# A nanobody against the sheet and helices of RsfS

The site on RsfS, a ribosomal silencing factor from Bacteroidota, poses a mixed chemical problem. Its strands and helices expose aliphatic and aromatic side chains among charged ones, and a binder has to cover the greasy surface without stranding those charges away from water.

The target sequence is: MVLKKAEQQERLLQVVVLAMQAKKARKVTLLDLRNVEKAVCDYFVICHADSAPHIRSIAEEVEERVGTAVGEWPMRISGKENALWIVIDYFTVVVHVFSTAMREFYDLDSLWADAKRTEFPDED

The starting nanobody is: QVQLQESGGGLVQPGGSLRLSCAASGFTFSDYHMYWVRQAPGEGREWVSVISGNGNKTYYADSVKGRFTIARDNVKNTLYLLMDSLKSDDTAVYYCAAGHPKEIPEEEFMHWGQGTQVTVSS

Predicted structure:
């Protein structure tokens, strides 16, 4: 069966959210940027955690599950060393794993206020 | 052409104070997050502090909280770092950097100054 590009992107988004939830990421949020002027991609998926090891483990789970379940590999990963803000760039979908303090500073929700926002409940 | 020029570094005794400045040109200063980043000999770069374009949000590394203050003057296009209660561990080259809020804050998407040396020694 041949999957359309839109169906593969939706699967990617679902797998990212599930990976974040599986690792107890906080405040998982999807921003739909497709109707936003000067947007650099189609979607942001954003979460946070309180420690560097936790932030790294969320990012690693996203990479592993997306690779195995969707067959997609990131164009770029940044921020793993200090784990204040890890970015995983899948070209049309960009994943953001923040420390709590960095999420408050950058406040992507307000920066991209024109985006359609979906919030997912925290696990546990 | 984007330019960032740091000044105000020097030799200071422990417990002393120093003010760093960074003069910016070639871009709309108030649209950019401004960063202080330091690098000690033989070490990686450490994000010291960040201030938002309009100055209403700040971030400090735990190592400098309560001792350092970041500030910006959007009329003079100048970024500052006020350093109090300096310790030998603060010895480093201090870089000014600019990143657009809608860009990922990676070195290749940021603009960097040349750095200014701060040495804390008795």
């Amino acid at each position: 069966m041949v999957l359309k590009k839109a169906e593969q992107q939706e699967r990617l988004l679902q797998v990212v959210v599930l990976a974040m939830q599986a690792k107890k990421a906080r405040k998982v949020t999807l921003l739909d940027l497709r109707n936003v002027e000067k947007a650099v991609c189609d979607y942001f998926v954003i979460c946070h955690a309180d420690s560097a090891p936790h932030i790294r483990s969320i990012a690693e789970e996203v990479e592993e599950r997306v690779g195995t379940a969707v067959g997609e590999w990131p164009m770029r990963i940044s921020g793993k060393e200090n784990a204040l803000w890890i970015v995983i760039d899948y070209f049309t979908v960009v994943v953001h794993v923040f420390s709590t303090a960095m999420r408050e500073f950058y406040d992507l929700d307000s920066l991209w206020a024109d985006a359609k926002r979906t919030e997912f409940p925290d696990e546990d | 052409q984007v330019q960032l020029q740091e000044s105000g570094g020097g030799l200071v005794q422990p417990g002393g104070s120093l003010r760093l400045s960074c003069a910016a040109s070639g871009f709309t200063f108030s649209d950019y997050h401004m960063y202080w980043v330091r690098q000690a000999p033989g070490e990686g770069r450490e994000w010291v502090s960040v201030i938002s374009g309009n100055g209403n949000k700040t971030y400090y590394a735990d190592s400098v909280k309560g001792r350092f203050t970041i500030a910006r003057d959007n009329v003079k296009n100048t970024l500052y770092l006020l350093m109090d209660s300096l310790k030998s561990d603060d010895t480093a080259v201090y870089y000014c950097a600019a990143g657009h809020p809608k860009e990922i804050p990676e070195e290749e998407f940021m603009h960097w100054g040349q750095g200014t040396q701060v040495t804390v020694s008795s």

Nothing here is measured in a lab: both the structures and the effect of each mutation are computed. Numbering runs sequentially along each chain and follows no antibody scheme.

## CDR3 across the sheet

At the start, the binder's CDR1 and CDR2 gather around target F105 and Y106 on a helix, while CDR3 stretches from target L111 and W112 across the sheet to R76.

The first variant, P101A with I104L, is a predicted setback. Binder P101 originally rests on target L111, and I104 on target V87. The variant has no reliable docked arrangement, so contacts cannot tell us which mutation is responsible.

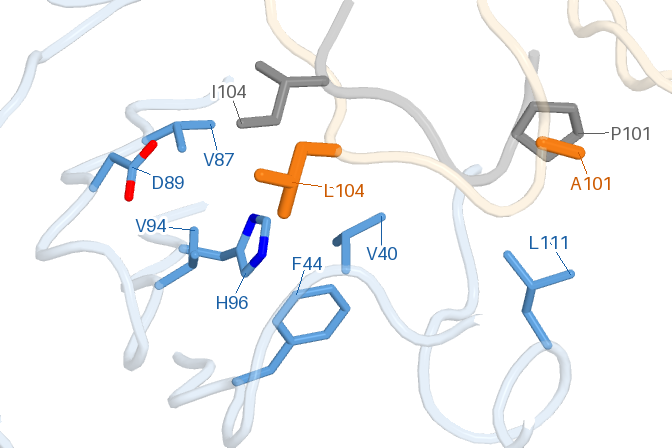
P101A and I104L, with old side chains in gray, new ones in orange, and target residues including V87, V94 and L111 in blue. The close-ups each come from a single predicted structure, whose polar contacts are dashed; a bond that most other predictions lack is treated as absent in the text.

G99M likely gives a looser binder than the baseline. The glycine has no consistent target contact, and the methionine variant cannot be placed with confidence, which leaves the loss unexplained.

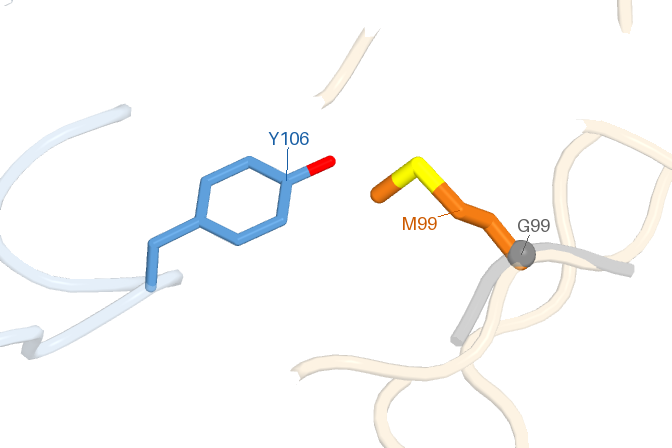
G99M beside target Y106.

With I104L and E106F in place, predicted binding is far stronger. Binder position 104 moves from target V87 to V40, F44 and V94. Position 106 gives up a salt bridge to target R76, and its new ring lies against R76, I77, S78, V87 and D89. Binder P105 also reaches target V87, and binder K57 hydrogen-bonds to the backbone of target F105. Broader coverage of the sheet plausibly outweighs the lost ion pair, though the credit cannot be divided. This becomes the baseline.

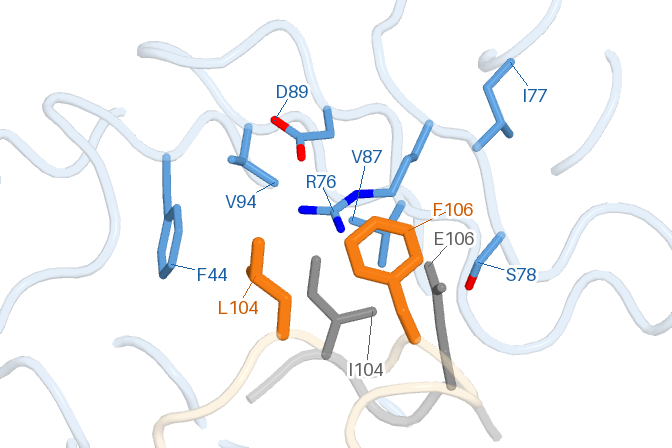
I104L and E106F with target F44, R76, I77, S78, V87 and V94.

When K102R and L104F are applied, the modelled interaction weakens. Both keep their predecessors' partners, with the arginine adding a hydrogen bond to the backbone of target L111 and the phenylalanine reaching target H96. Binder K57 loses its backbone hydrogen bond, but the contacts offer no clear explanation.

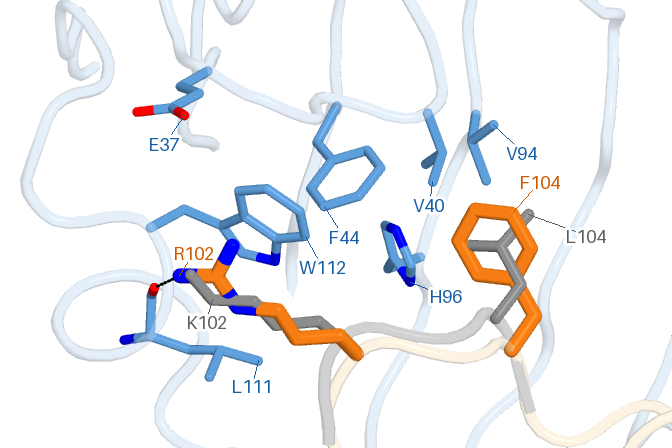
K102R and L104F with target F44, V94, H96, L111 and W112.

Against the baseline, L104F with F106H is predicted to make a poorer binder. F104 again reaches target H96, and K57 again loses its backbone bond, while binder W47 picks up target N82. The histidine touches target R76 and hydrogen-bonds to S78 but lets go of I77, V87 and D89. That smaller footprint may contribute.

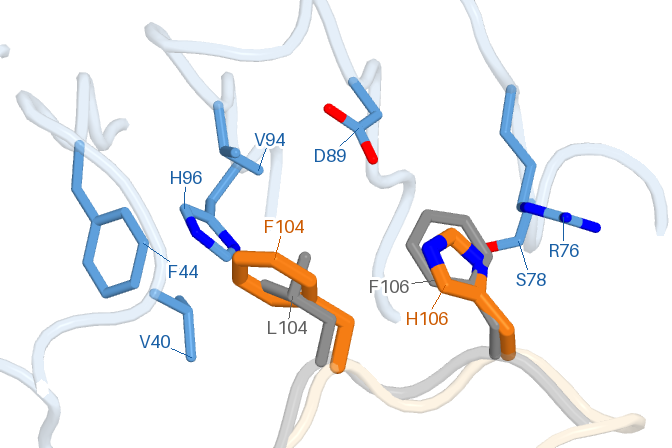
L104F and F106H with target F44, R76, S78 and H96.

G99M, now on the I104L and E106F background, is a predicted improvement and is kept. The methionine settles against target W85, which glycine did not reach. Binder K57 gains a hydrogen bond to the backbone of target E104, and the backbone of binder P105 gains one to target S78, while binder F109 eases away from target R76. Since this same mutation hurt earlier, its value appears to depend on how the rest of CDR3 sits.

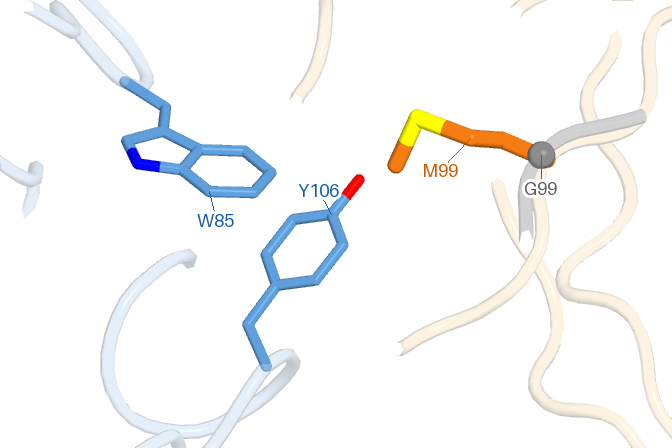
G99M with target W85 and Y106.

## CDR2 and the flanks of CDR3

F109W likely loosens binding relative to this baseline. Tryptophan leans on target R76, which phenylalanine only grazes, but binder K57 loses its bond to target E104. The larger ring may shift the pose at a cost elsewhere.

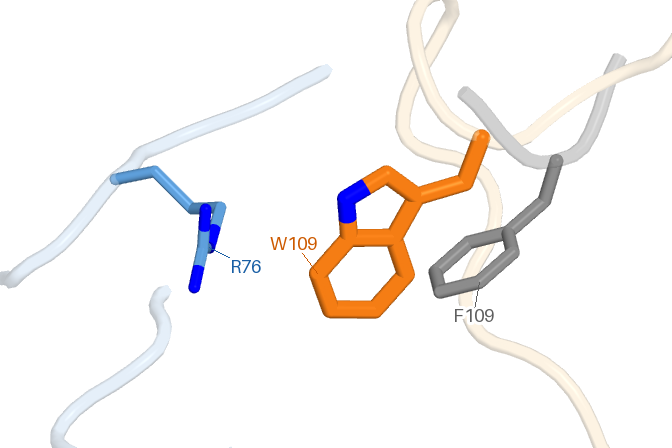
F109W beside target R76.

With K57N, L104E and P105V in place, predicted binding is far weaker, and no dependable pose emerges. In the baseline, K57 holds the target's helix backbone and D107, L104 touches target F44 and V94, and P105 sits on target W85 and V87. A carboxylate in that nonpolar patch could be costly, but any of the three mutations may be to blame.

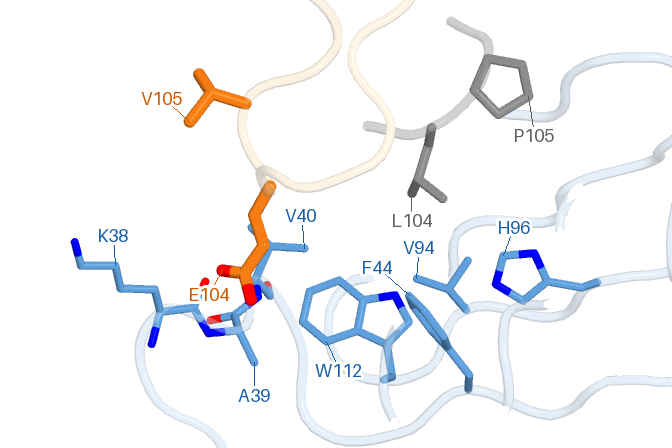
L104E and P105V, superimposed on the earlier design's pose, with target V40, F44, V94 and H96.

When Y59V, K102Y and F109D are applied, binding is expected to strengthen, and all three are carried forward. Binder V59 keeps target M102 and trades L84 and A101 for F105, while the binder's framework W47 takes up target L84 and M102. Y102 adds target K38 to its contacts with L111 and W112. D109 forms a salt bridge with target R76, although binder K57 loses its own with target D107. Both the repacking and the new charge pair could help, and neither is tested alone.

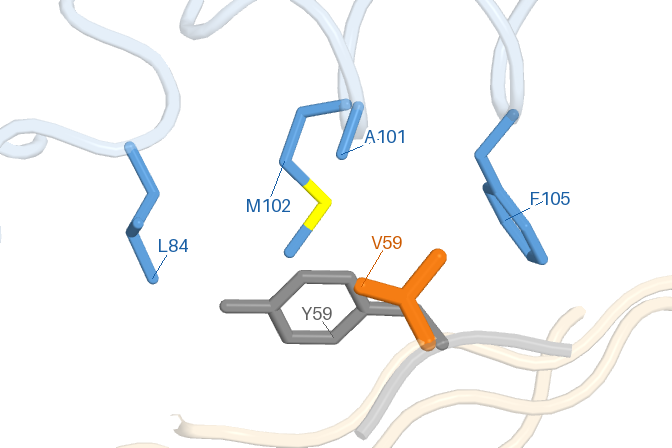
Y59V with target L84, A101, M102 and F105.

## The middle of CDR3 and the helix contacts

Against the new baseline, S52E with P105A is predicted to make a far poorer binder. Binder position 52 touches target F105 either way. Alanine retains the backbone bond to target S78 and the contact with W85 but loses V87, while binder L104 gains target F44. Losing proline's packing and rigidity is a plausible cause, as is the added charge.

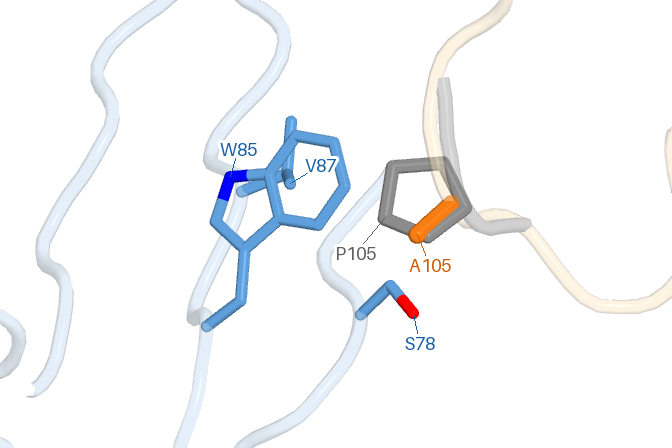
P105A with target S78, W85 and V87.

F106K alone is a large predicted setback. The ring's contacts with target R76, I77, S78 and V87 give way to a positive charge close to R76, and binder D109 loses its salt bridge. Repulsion probably compounds the lost packing.

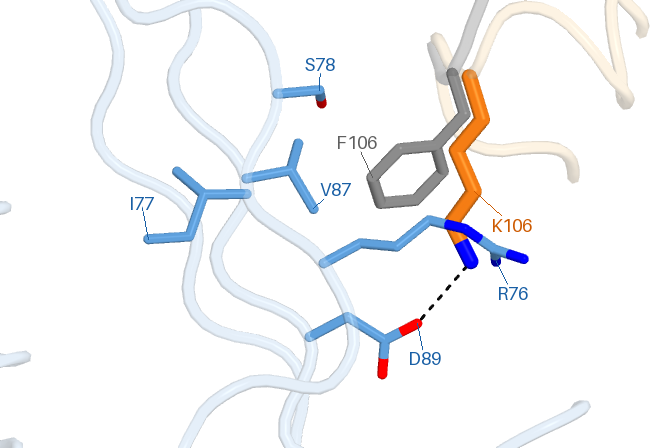
F106K with target R76, I77, S78, V87 and D89.

P105L with F106Q likely binds far more loosely than the baseline. Leucine touches target W85 and Y106 but loses V87 and the bond to S78. Glutamine hydrogen-bonds to target R76 and touches S78, yet leaves I77 and V87, and binder V59 slips off target M102. Neither mutated residue now covers V87, which may be part of the cost.

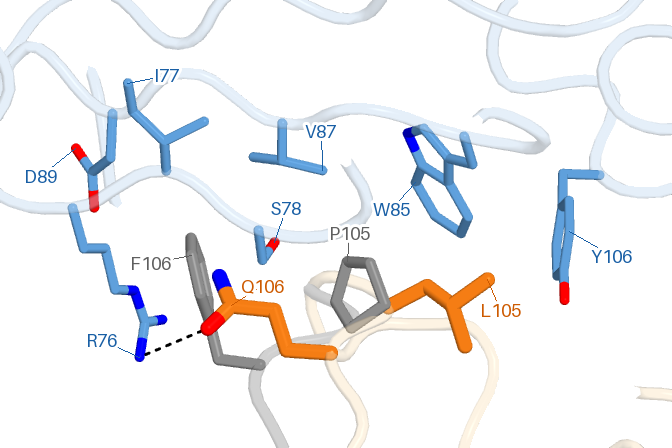
P105L and F106Q with target R76, S78, W85, V87 and Y106.

With D31N, H33D and P105F in place, computed binding is far weaker. Binder position 31 has no lasting contact in either form, while position 33 keeps target F105 but loses Y106. The new phenylalanine holds target W85 without V87 or the S78 bond, and binder P101 leaves target L111. New contacts from binder L104 to target V40 and F44, and from binder F106 to target D89, evidently do not compensate.

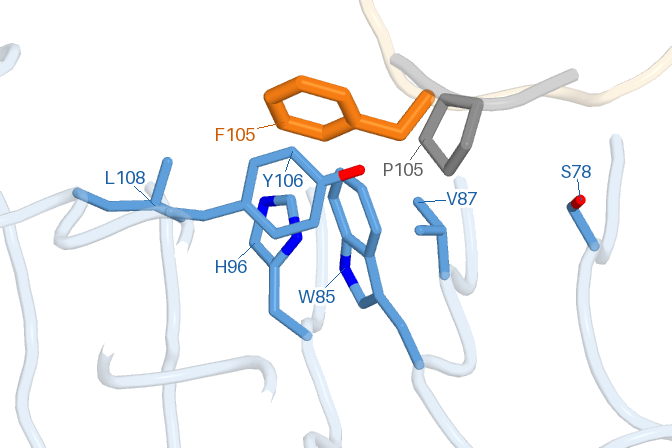
P105F with target S78, W85, V87, H96 and Y106.

When P105R and D109L are applied, the predicted interaction weakens sharply. The mutations remove the proline seated on target W85 and V87 and the carboxylate paired with target R76. The resulting pose is too uncertain to say where the replacements go.

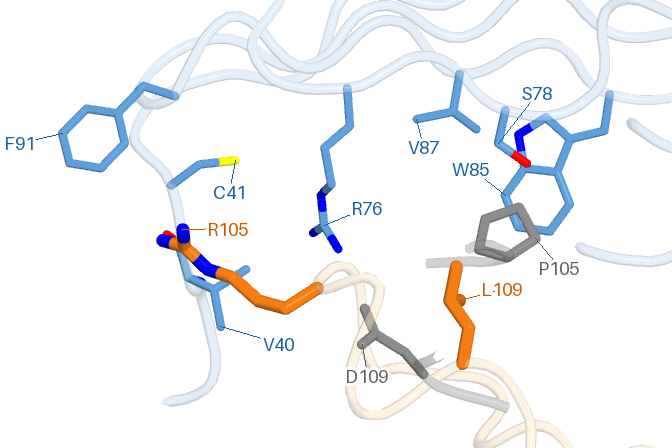
P105R and D109L, superimposed on the earlier design's pose, with target R76, S78, W85 and V87.

Against the baseline, F106Y is predicted to leave binding about the same, so phenylalanine stays. The tyrosine keeps target R76 and S78 and exchanges contacts with I77 and V87 for a hydrogen bond to D89, apparently an even trade.

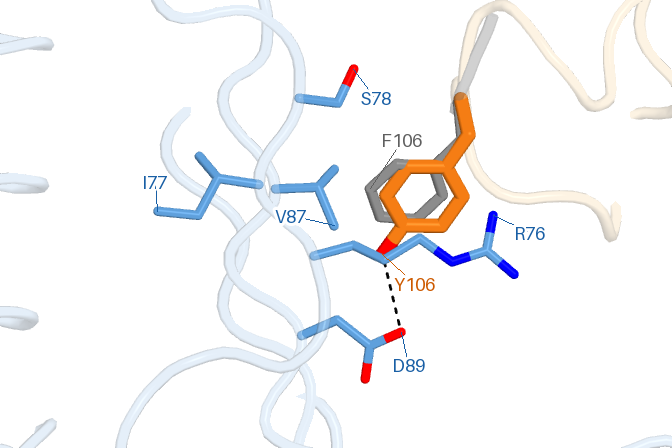
F106Y with target R76, I77, S78, V87 and D89.

Y35W with L104Y amounts to a predicted setback. In CDR1, tryptophan replaces a hydrogen bond to target Y106 with packing against M102 and Y106. Binder Y104 spreads over target F44, V87, V94 and H96, where leucine touches V94. The lost hydrogen bond or the added bulk could be responsible.

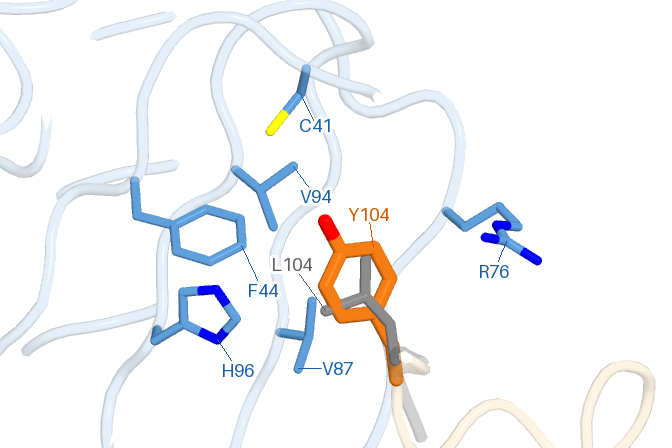
L104Y with target F44, V87, V94 and H96.

## The whole interface

The best design carries Y59V, G99M, K102Y, I104L, E106F and F109D. It is predicted to bind far better than the starting nanobody, and its interface is modelled with confidence.

Its sequence is: QVQLQESGGGLVQPGGSLRLSCAASGFTFSDYHMYWVRQAPGEGREWVSVISGNGNKTVYADSVKGRFTIARDNVKNTLYLLMDSLKSDDTAVYYCAAMHPYELPFEEDMHWGQGTQVTVSS

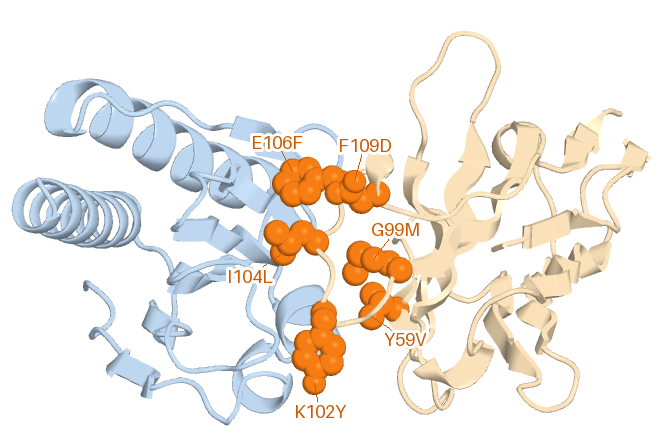
The final complex, with the target in pale blue, the binder in pale orange and the side chains changed from the start as orange spheres.

On the sheet, the predictions favor phenylalanine or tyrosine at binder position 106, lying against target R76 and S78, with that arginine's charge met by binder E108 and D109. They favor proline at 105 over target W85 and V87: every variant replacing it fares far worse, though each carries other mutations. Leucine appears to suit 104, and with L104 and F106 present, methionine at 99 adds useful contact with target W85.

On the helical side, the favored design keeps binder H33 and Y35 against target Y106 and surrounds target M102 and F105 with binder W47, V50, S52, K57 and V59. Binder P101 and the aromatic Y102 cover target L111.

The clearest thing to avoid is a positive charge at binder position 106. Tryptophan at 109 is also disfavored, as are aromatic or acidic residues at 104, although those appear only alongside other mutations. Several bulkier side chains touch more of the target in variants predicted to bind less well, so added contact alone is a poor guide at this site.